The target is the heme-degrading monooxygenase HmoA from Breznakia.

Target sequence: MIRHVVMWKLKEDLTPFEREQLMLEFKLNMSNLGPIVEGIVKIEVIVDILDSSNMDMLLISEFESKDALNQYQNHPKHKDATKCLKGMAKIRSCVDYVL

Starting nanobody, numbered sequentially along the chain: QVQLQESGGGLVQAGGSLRLSCAASGGTDSIIGMAWFRQAPGKAREFAAGIGVYRGGTDYEDSVKGRFTISRDNAKNTMYLQMNSLKPEDTAVYYCAAEGLLPGRVYRGQGNFDYWGKGTQVTVSS

A model of the two together, with the target as the first chain:
């Protein structure tokens, strides 16, 4: 099993309203991939992050294999789901590891 | 189906105040944001103010900042727009709008608002 963790810091010029709406839309979009994309064991976007954080939101996910992770990342539905973030993230960081 | 009902519009002299209300009903658990748009005669509908349902994040169009205050009563599913220091340029039909969190949604472009009220007229006389 592979754990895939991604964190984002969103652009500073997003208003509090725009930021909230974007994160909730992204959370829904990614959650909807779970039943659609083969090989996803778990997928969740965390938007309710404590003030001690230096990032704005977190994806935490698990995949059956490295191949499943690669197929997910290249899946047309994944591209559709992440489109709302295009041009909106200032920083993206990712860690992948074996469980 | 979410339904939105505006109230509080009317005629007011310049410098005066009005408070608009928008009551949301029918499936309101799916709403993640609400906003006021306005349409002046002969102009396109434009964003005036918005408020997030989850965290209460706000946004204001520049021409209304400091004069308008958006708020929401979560228990009543009602959004308010307090409009102070009104100007003739604020004359418009004001529309309540809501953004839904719909199952199966993947992407939305411009115009993220799924539900619209019928509008309430605000007229500011000189």
């Amino acid at each position: 099993m592979i754990r895939h963790v991604v964190m984002w810091k969103l652009k500073e010029d997003l208003t509090p309203f725009e930021r909230e709406q974007l994160m909730l839309e992204f959370k829904l979009n990614m959650s909807n991939l779970g039943p659609i994309v083969e090989g996803i064991v778990k997928i969740e976007v965390i938007v309710d992050i404590l003030d001690s954080s230096n990032m704005d939101m977190l994806l935490i996910s698990e995949f059956e294999s490295k191949d499943a992770l690669n197929q997910y990342q290249n899946h047309p539905k994944h591209k559709d789901a992440t489109k709302c973030l295009k041009g909106m993230a200032k920083i993206r960081s990712c860690v992948d590891y074996v469980l | 189906q979410v339904q939105l009902q505006e109230s509080g519009g009317g005629l007011v002299q310049a410098g005066g105040s009005l408070r608009l209300s928008c009551a949301a009903s029918g499936g309101t658990d799916s709403i993640i944001g609400m906003a006021w748009f306005r349409q002046a005669p002969g102009k396109a509908r434009e964003f005036a103010a918005g408020i997030g349902v989850y965290r209460g994040g706000t946004d204001y169009e520049d021409s209304v900042k400091g004069r308008f205050t958006i708020s929401r009563d979560n228990a009543k599913n009602t959004m308010y727009l307090q409009m102070n220091s009104l100007k003739p340029e604020d004359t418009a039909v004001y529309y309540c709008a809501a953004e839904g969190l719909l199952p199966g949604r993947v992407y939305r472009g411009q115009g993220n608002f799924d539900y619209w009220g019928k509008g309430t007229q605000v007229t500011v006389s000189s």

All structures and binding effects described here are inferred by computation, not observed in experiments.

## Mutant 1

What happens on changing the binder's isoleucine 32 to leucine, in CDR1?

Prediction: The replacement is predicted to be tolerated, with no clear gain. Leucine keeps the backbone hydrogen bond to the target's Gln21 but gives up isoleucine's packing against Gln21 and Leu24, apparently at little cost. The starting design remains the baseline.

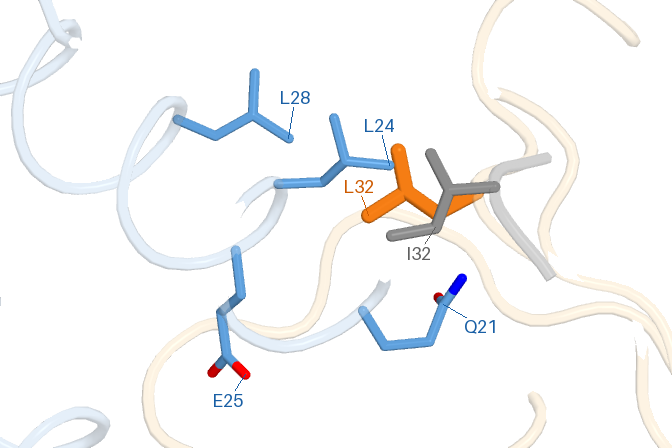
Isoleucine 32 to leucine beside target Gln21, Leu24, Glu25 and Leu28, with the old side chain gray, the new one orange and target residues blue. Dashes in these pictures mark polar contacts in a single prediction; some don't hold up in repeat predictions, and the text doesn't count them.

## Mutant 2

How does the binder respond to isoleucine 51 to valine, in CDR2?

Prediction: Expected binding is about the same, so Ile51 stays. It only grazes the target's Phe17, which may leave little to lose, though the mutant's position on the target is uncertain.

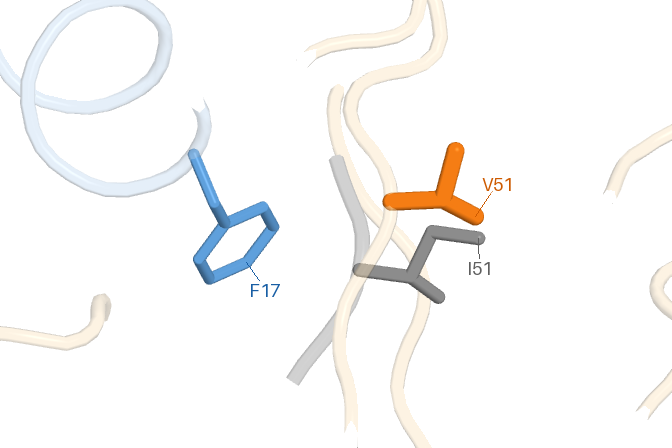
Isoleucine 51 to valine near target Phe17.

## Mutant 3

What comes of combining glycine 50 to leucine, glycine 56 to proline, aspartate 59 to isoleucine and phenylalanine 113 to tryptophan?

Prediction: The mutant is expected to be a weaker binder and is set aside. In the baseline, binder Gly50, Asp59 and Phe113 all meet the target's Phe17, while the Gly56 backbone hydrogen-bonds to target Glu20. Larger side chains could crowd Phe17, and proline lacks a backbone NH, but the mutant cannot be placed reliably and no single cause can be identified.

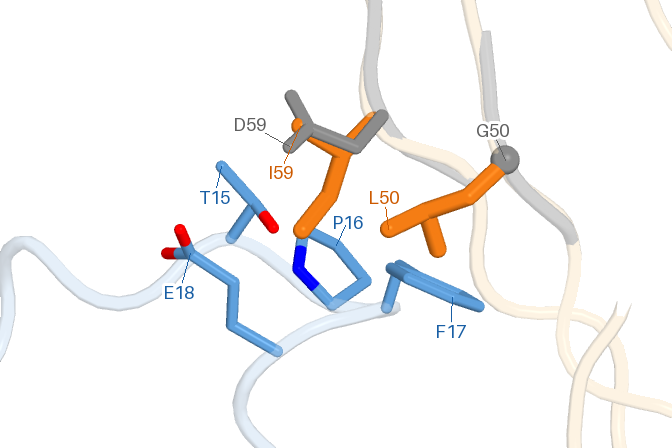
Aspartate 59 to isoleucine and glycine 50 to leucine, overlaid on the baseline pose near target Thr15, Pro16, Phe17 and Glu18.

## Mutant 4

What is the effect of glycine 57 to serine, in CDR2?

Prediction: The modelled interface improves greatly, and this becomes the baseline. Glycine offers only a backbone hydrogen bond to the target's Glu20. Serine keeps it, adds a side-chain hydrogen bond to Glu20 and rests against both that residue and target Pro16. A small hydroxyl group seems well suited to this acidic spot on the helix.

Nearby, binder Val53 gains a backbone hydrogen bond to Glu20, while binder Phe47 and Tyr54 reach target Phe17 and Val47, respectively.

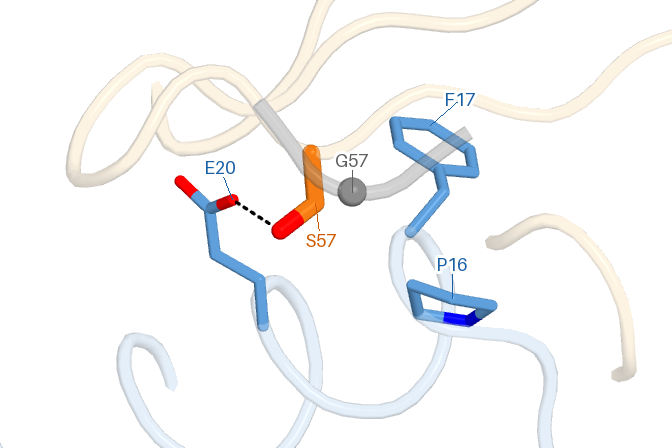
Glycine 57 to serine beside target Pro16, Phe17 and Glu20.

## Mutant 5

How does valine 106 to glutamate, in CDR3, affect the binder?

Prediction: It is predicted to weaken binding sharply, and Val106 stays. Valine lies against the target's Lys83, where an acidic replacement might seem a natural partner. The mutant has no dependable binding pose, however, and the contacts do not explain the loss.

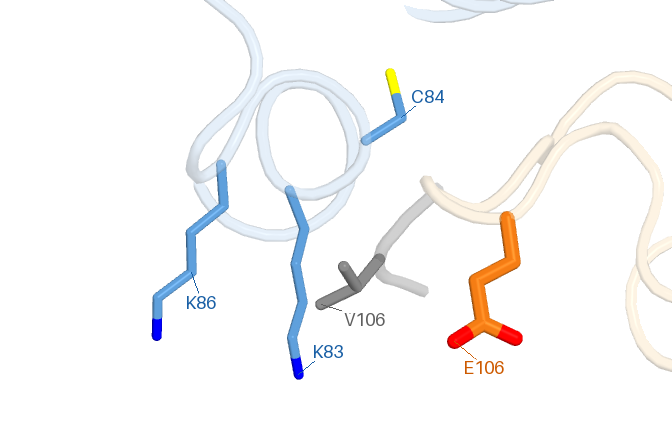
Valine 106 to glutamate, overlaid on the baseline pose near target Lys83, Cys84 and Lys86.

## Mutant 6

What follows from glycine 56 to glutamate in CDR2, with glutamate 99 to leucine and leucine 102 to phenylalanine in CDR3?

Prediction: The set is predicted to be highly damaging and is dropped. Binder Glu99 sits near the like-charged target Glu25, but it also hydrogen-bonds to target Gln21, which a leucine side chain cannot do. Glutamate at binder position 56 could be repelled by target Glu20, while the original Leu102 only brushes Glu25. With the mutant's placement unresolved, these explanations remain tentative.

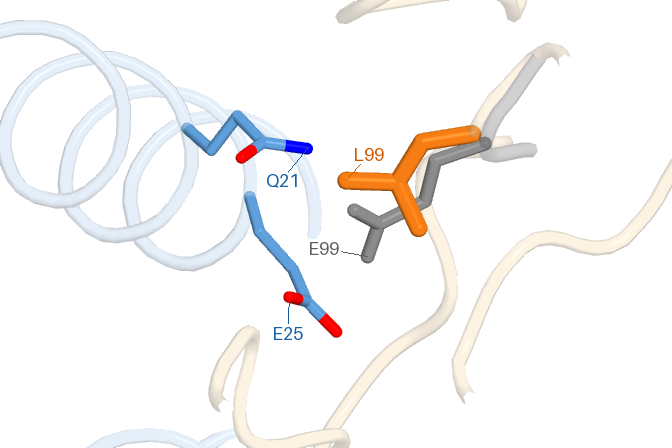
Glutamate 99 to leucine, overlaid on the baseline pose near target Gln21 and Glu25.

## Mutant 7

What about arginine 55 to tyrosine and aspartate 59 to asparagine in CDR2, plus tyrosine 107 to arginine in CDR3?

Prediction: This is expected to be a much weaker binder, so the baseline stands. Binder Arg55 forms a salt bridge with the target's Asp48, and binder Asp59 hydrogen-bonds to target Thr15. Binder Tyr107 nestles among target Glu18, Gln21, Leu22 and Met88, hydrogen-bonding to Gln21. Losing the salt bridge or the aromatic ring could be costly, but the effects cannot be separated and the new pose is uncertain.

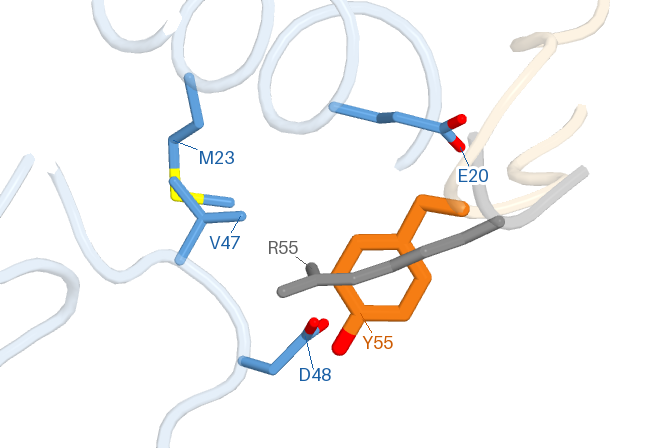
Arginine 55 to tyrosine, overlaid on the baseline pose near target Glu20, Met23, Val47 and Asp48.

## Mutant 8

What does isoleucine 32 to valine do in CDR1?

Prediction: The modelled interface deteriorates severely, and the replacement is not kept. Binder Ile32 leans on the target's Leu24 and Glu25. Valine is just one carbon smaller, and without a trustworthy pose the size of the loss is unexplained.

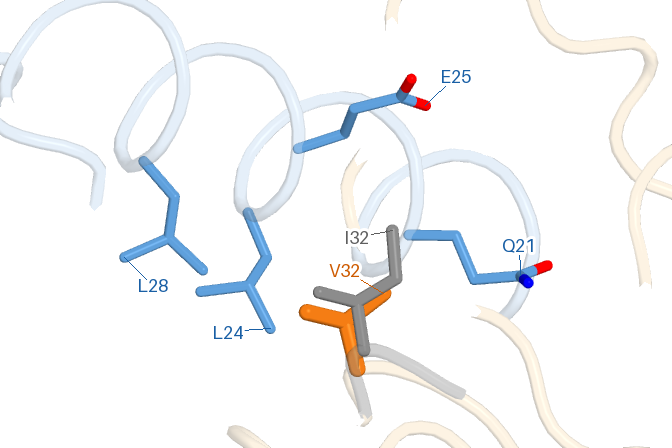
Isoleucine 32 to valine, overlaid on the baseline pose near target Gln21, Leu24, Glu25 and Leu28.

## Mutant 9

How do tyrosine 54 to methionine in CDR2, and valine 106 to glutamate and glutamine 110 to arginine in CDR3, act together?

Prediction: They are predicted to strengthen binding, and all enter the baseline. Binder Met54 retains tyrosine's contacts with the target's Glu20, Leu24 and Val47, though not with Asp48. Binder Glu106 still lies against target Lys83 and adds a salt bridge to Lys86. Arg110 loses the backbone hydrogen bond that glutamine makes to target Glu18.

The salt bridge plausibly helps, but Glu106 alone fares badly, so the credit belongs to the combination.

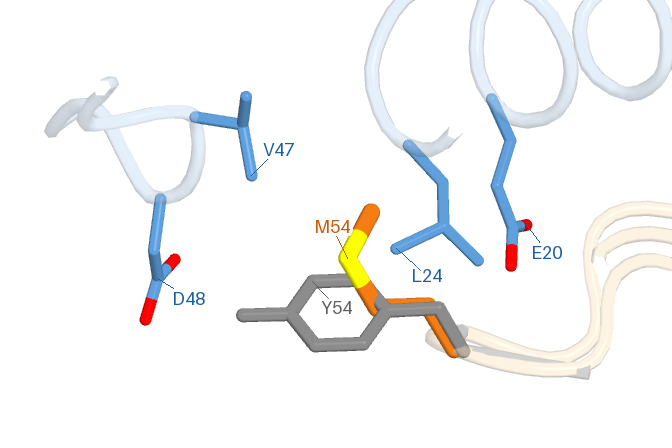
Tyrosine 54 to methionine beside target Glu20, Leu24, Val47 and Asp48.

## Mutant 10

What results from aspartate 59 to methionine, in CDR2?

Prediction: A large loss of binding is predicted, and Asp59 stays. Methionine removes a negative charge near the target's Glu18, but also loses the hydrogen bond to target Thr15 and the contact with Phe17. Binder Ser57 loses its hydrogen bonds to target Glu20 too, suggesting that aspartate helps seat this stretch of CDR2.

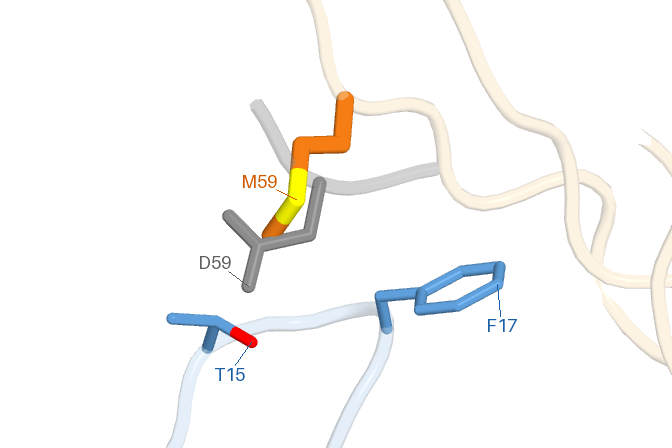
Aspartate 59 to methionine near target Thr15 and Phe17.

## Mutant 11

How does the binder fare with glycine 104 to aspartate, in CDR3?

Prediction: The modelled interface deteriorates, so glycine is retained. A backbone-to-backbone hydrogen bond with the target's Asp80 gives way to simple contact between like-charged residues. Neighbouring binder Pro103 gains a backbone bond to target Ala81 but loses its packing against Asn29 and Asp80. Glycine probably allows a closer fit here.

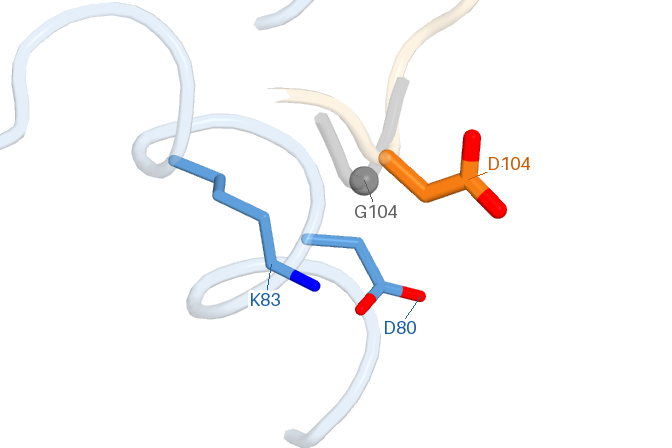
Glycine 104 to aspartate near target Asp80 and Lys83.

## Mutant 12

What changes with leucine 102 to serine, in CDR3?

Prediction: The replacement is predicted to be tolerated, leaving the baseline as it is. Both side chains only skim the target's Glu25, so a large hydrophobic group appears unnecessary here.

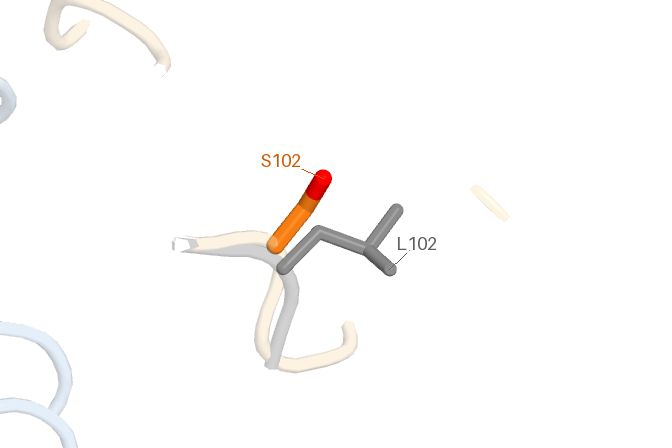
Leucine 102 to serine, with no target residue close enough to be drawn.

## Mutant 13

What happens when aspartate 29 to serine and isoleucine 32 to valine, in CDR1, accompany aspartate 59 to methionine?

Prediction: The combination is predicted to be very damaging and is discarded. Binder position 29 makes no lasting contact either way, and Val32 meets the target's Gln21 and Leu24 instead of Leu24 and Glu25. Met59 again lacks the hydrogen bond to target Thr15, and binder Gly56 and Ser57 lose some of their hold on target Glu20. This resembles Met59 alone, although Val32 may also contribute.

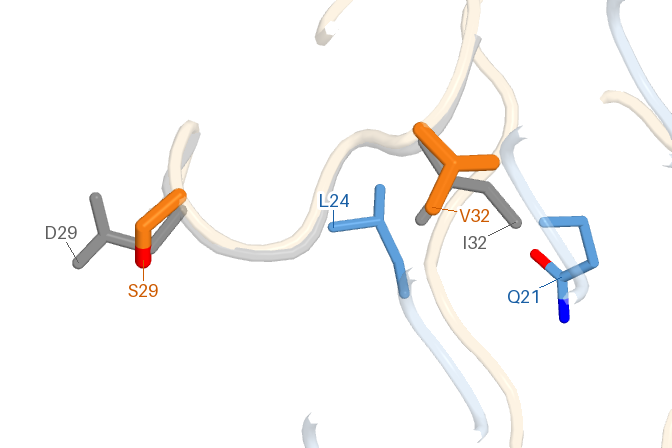
Isoleucine 32 to valine and aspartate 29 to serine near target Gln21 and Leu24, with the baseline binder overlaid on the new pose.

## Mutant 14

What is the outcome of arginine 105 to phenylalanine, in CDR3?

Prediction: The mutant is expected to bind far more weakly, and Arg105 remains. Its backbone hydrogen-bonds to the backbone of the target's Cys84, which phenylalanine could in principle also do. The positive charge may matter near target Glu25 and Asp80, but the mutant's pose is too uncertain to tell.

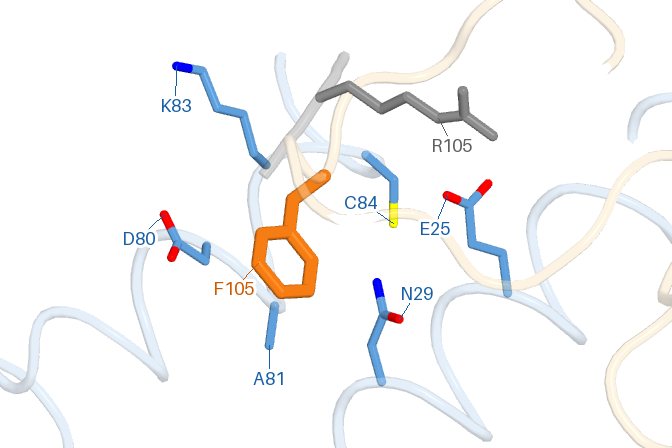
Arginine 105 to phenylalanine, overlaid on the baseline pose near target Glu25, Asn29, Asp80, Ala81, Lys83 and Cys84.

## Mutant 15

What does serine 57 to tyrosine bring to CDR2?

Prediction: It is predicted to weaken binding, so serine stays. Tyrosine still touches the target's Pro16 and Glu20 and keeps the backbone hydrogen bond, but the side-chain bond to Glu20 disappears, as does the one from binder Val53's backbone. A new salt bridge between binder Arg105 and target Glu25 does not compensate. The hydroxyl apparently needs to sit close to the backbone.

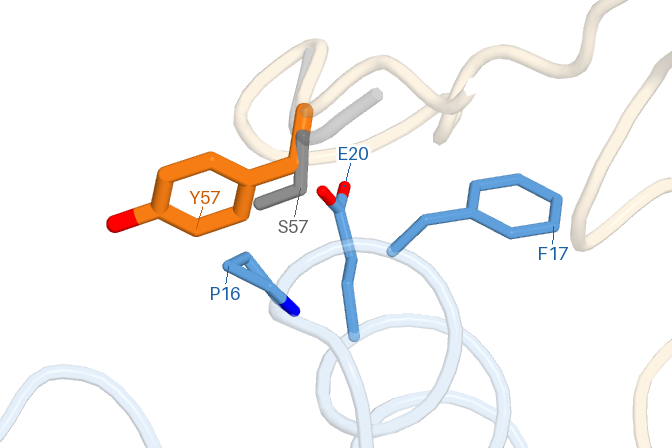
Serine 57 to tyrosine beside target Pro16, Phe17 and Glu20.

## Mutant 16

How do aspartate 29 to serine and isoleucine 32 to valine in CDR1 combine with leucine 102 to serine and glycine 109 to proline in CDR3?

Prediction: The result is expected to be a stronger binder and becomes the baseline. Binder Pro109 rests against the target's Glu18, which glycine only grazes, and may stiffen the loop. Binder Val32 preserves isoleucine's contacts with target Leu24 and Glu25, while Ser29 and Ser102 remain peripheral. Binder Arg105 gains a salt bridge to Glu25.

No one replacement can be credited, and the earlier losses with Val32 suggest that its effect depends on the surrounding sequence.

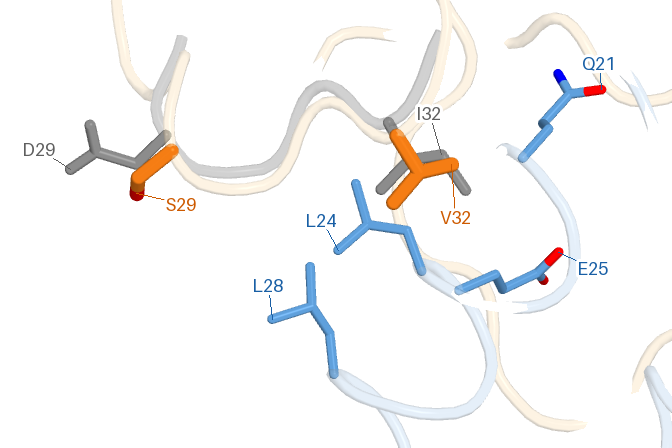
Isoleucine 32 to valine and aspartate 29 to serine near target Gln21, Leu24, Glu25 and Leu28.

## Mutant 17

What is the effect of glycine 52 to methionine, in CDR2?

Prediction: The replacement is predicted to be advantageous and is carried forward. Glycine hardly reaches the target's Phe17 and Glu20, whereas methionine lies against both and Gln21, probably filling empty space along the helix. Binder Val32 also gains contact with target Leu28. These gains appear to outweigh lost contacts, including binder Val53 with target Glu20 and binder Asp59 with target Thr15.

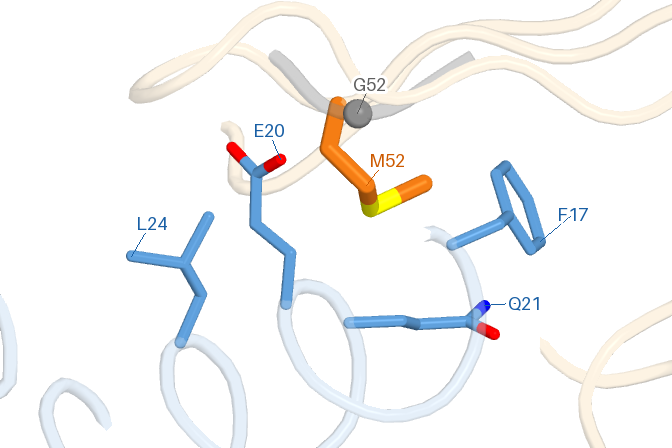
Glycine 52 to methionine beside target Phe17, Glu20, Gln21 and Leu24.

## Mutant 18

What comes of aspartate 59 to proline, in CDR2?

Prediction: The modelled interface deteriorates greatly, and Asp59 is kept. Proline still touches the target's Phe17, but the binder shifts: its Val32, Met52 and Arg55 lose contact with target Leu28, Gln21 and Glu20, respectively. Arg55 also moves near the like-charged target Arg19. As with methionine here, removing aspartate seems to unsettle contacts beyond its own.

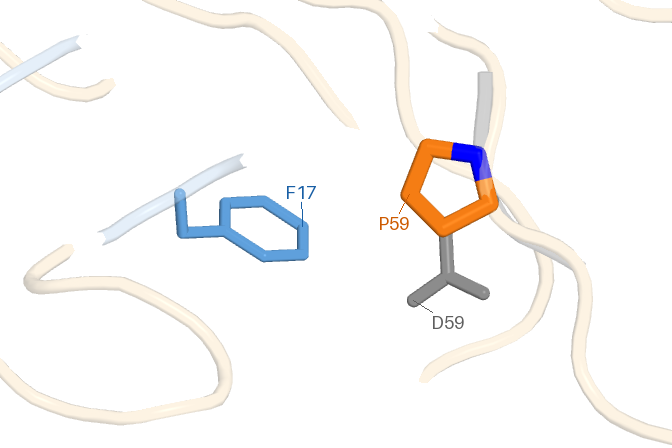
Aspartate 59 to proline near target Phe17, with the baseline binder overlaid on the new pose.

## What the target asks of a binder

The best design overall is mutant 17, which has a confidently modelled interface and is expected to bind far more strongly than the starting nanobody. It carries Ser29, Val32, Met52, Met54, Ser57, Ser102, Glu106, Pro109 and Arg110.

Final sequence: QVQLQESGGGLVQAGGSLRLSCAASGGTSSIVGMAWFRQAPGKAREFAAGIMVMRGSTDYEDSVKGRFTISRDNAKNTMYLQMNSLKPEDTAVYYCAAEGLSPGREYRPRGNFDYWGKGTQVTVSS

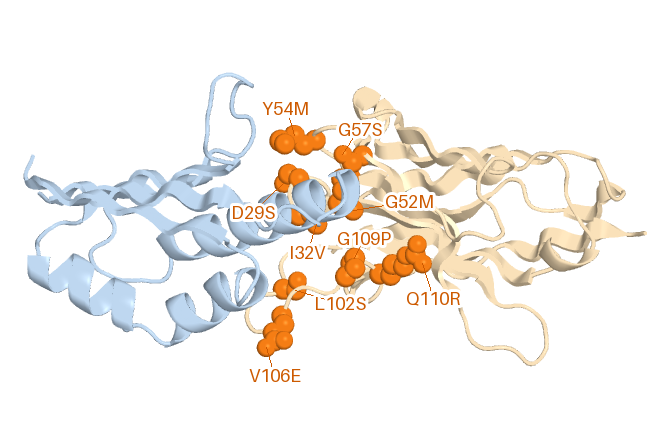
The final complex, with the target pale blue, the binder pale orange and side chains that differ from the start as orange spheres.

The predictions favor a binder that covers the target's helical stretch from Pro16 to Asn32. Target Glu20 takes backbone hydrogen bonds from CDR2 and suits a small hydroxyl side chain at binder position 57. Flexible, nonpolar Met52 fits against target Phe17 and Gln21, while binder Val32, Met54 and Leu101 cover the hydrophobic patch around target Leu24 and Leu28. Aromatic binder Tyr107 lies against target Leu22 and Met88 and, like binder Glu99, hydrogen-bonds to target Gln21.

Around target Asp80 to Lys86, the models favor close backbone pairing through binder Gly104 and Arg105, with acidic Glu106 facing target Lys86. Both Glu106 and Val32 are favored only alongside other replacements.

The predictions argue against tyrosine at binder position 57, aspartate at 104 and phenylalanine at 105. They also favor keeping binder Asp59, since every mutant that replaces it is expected to bind more weakly.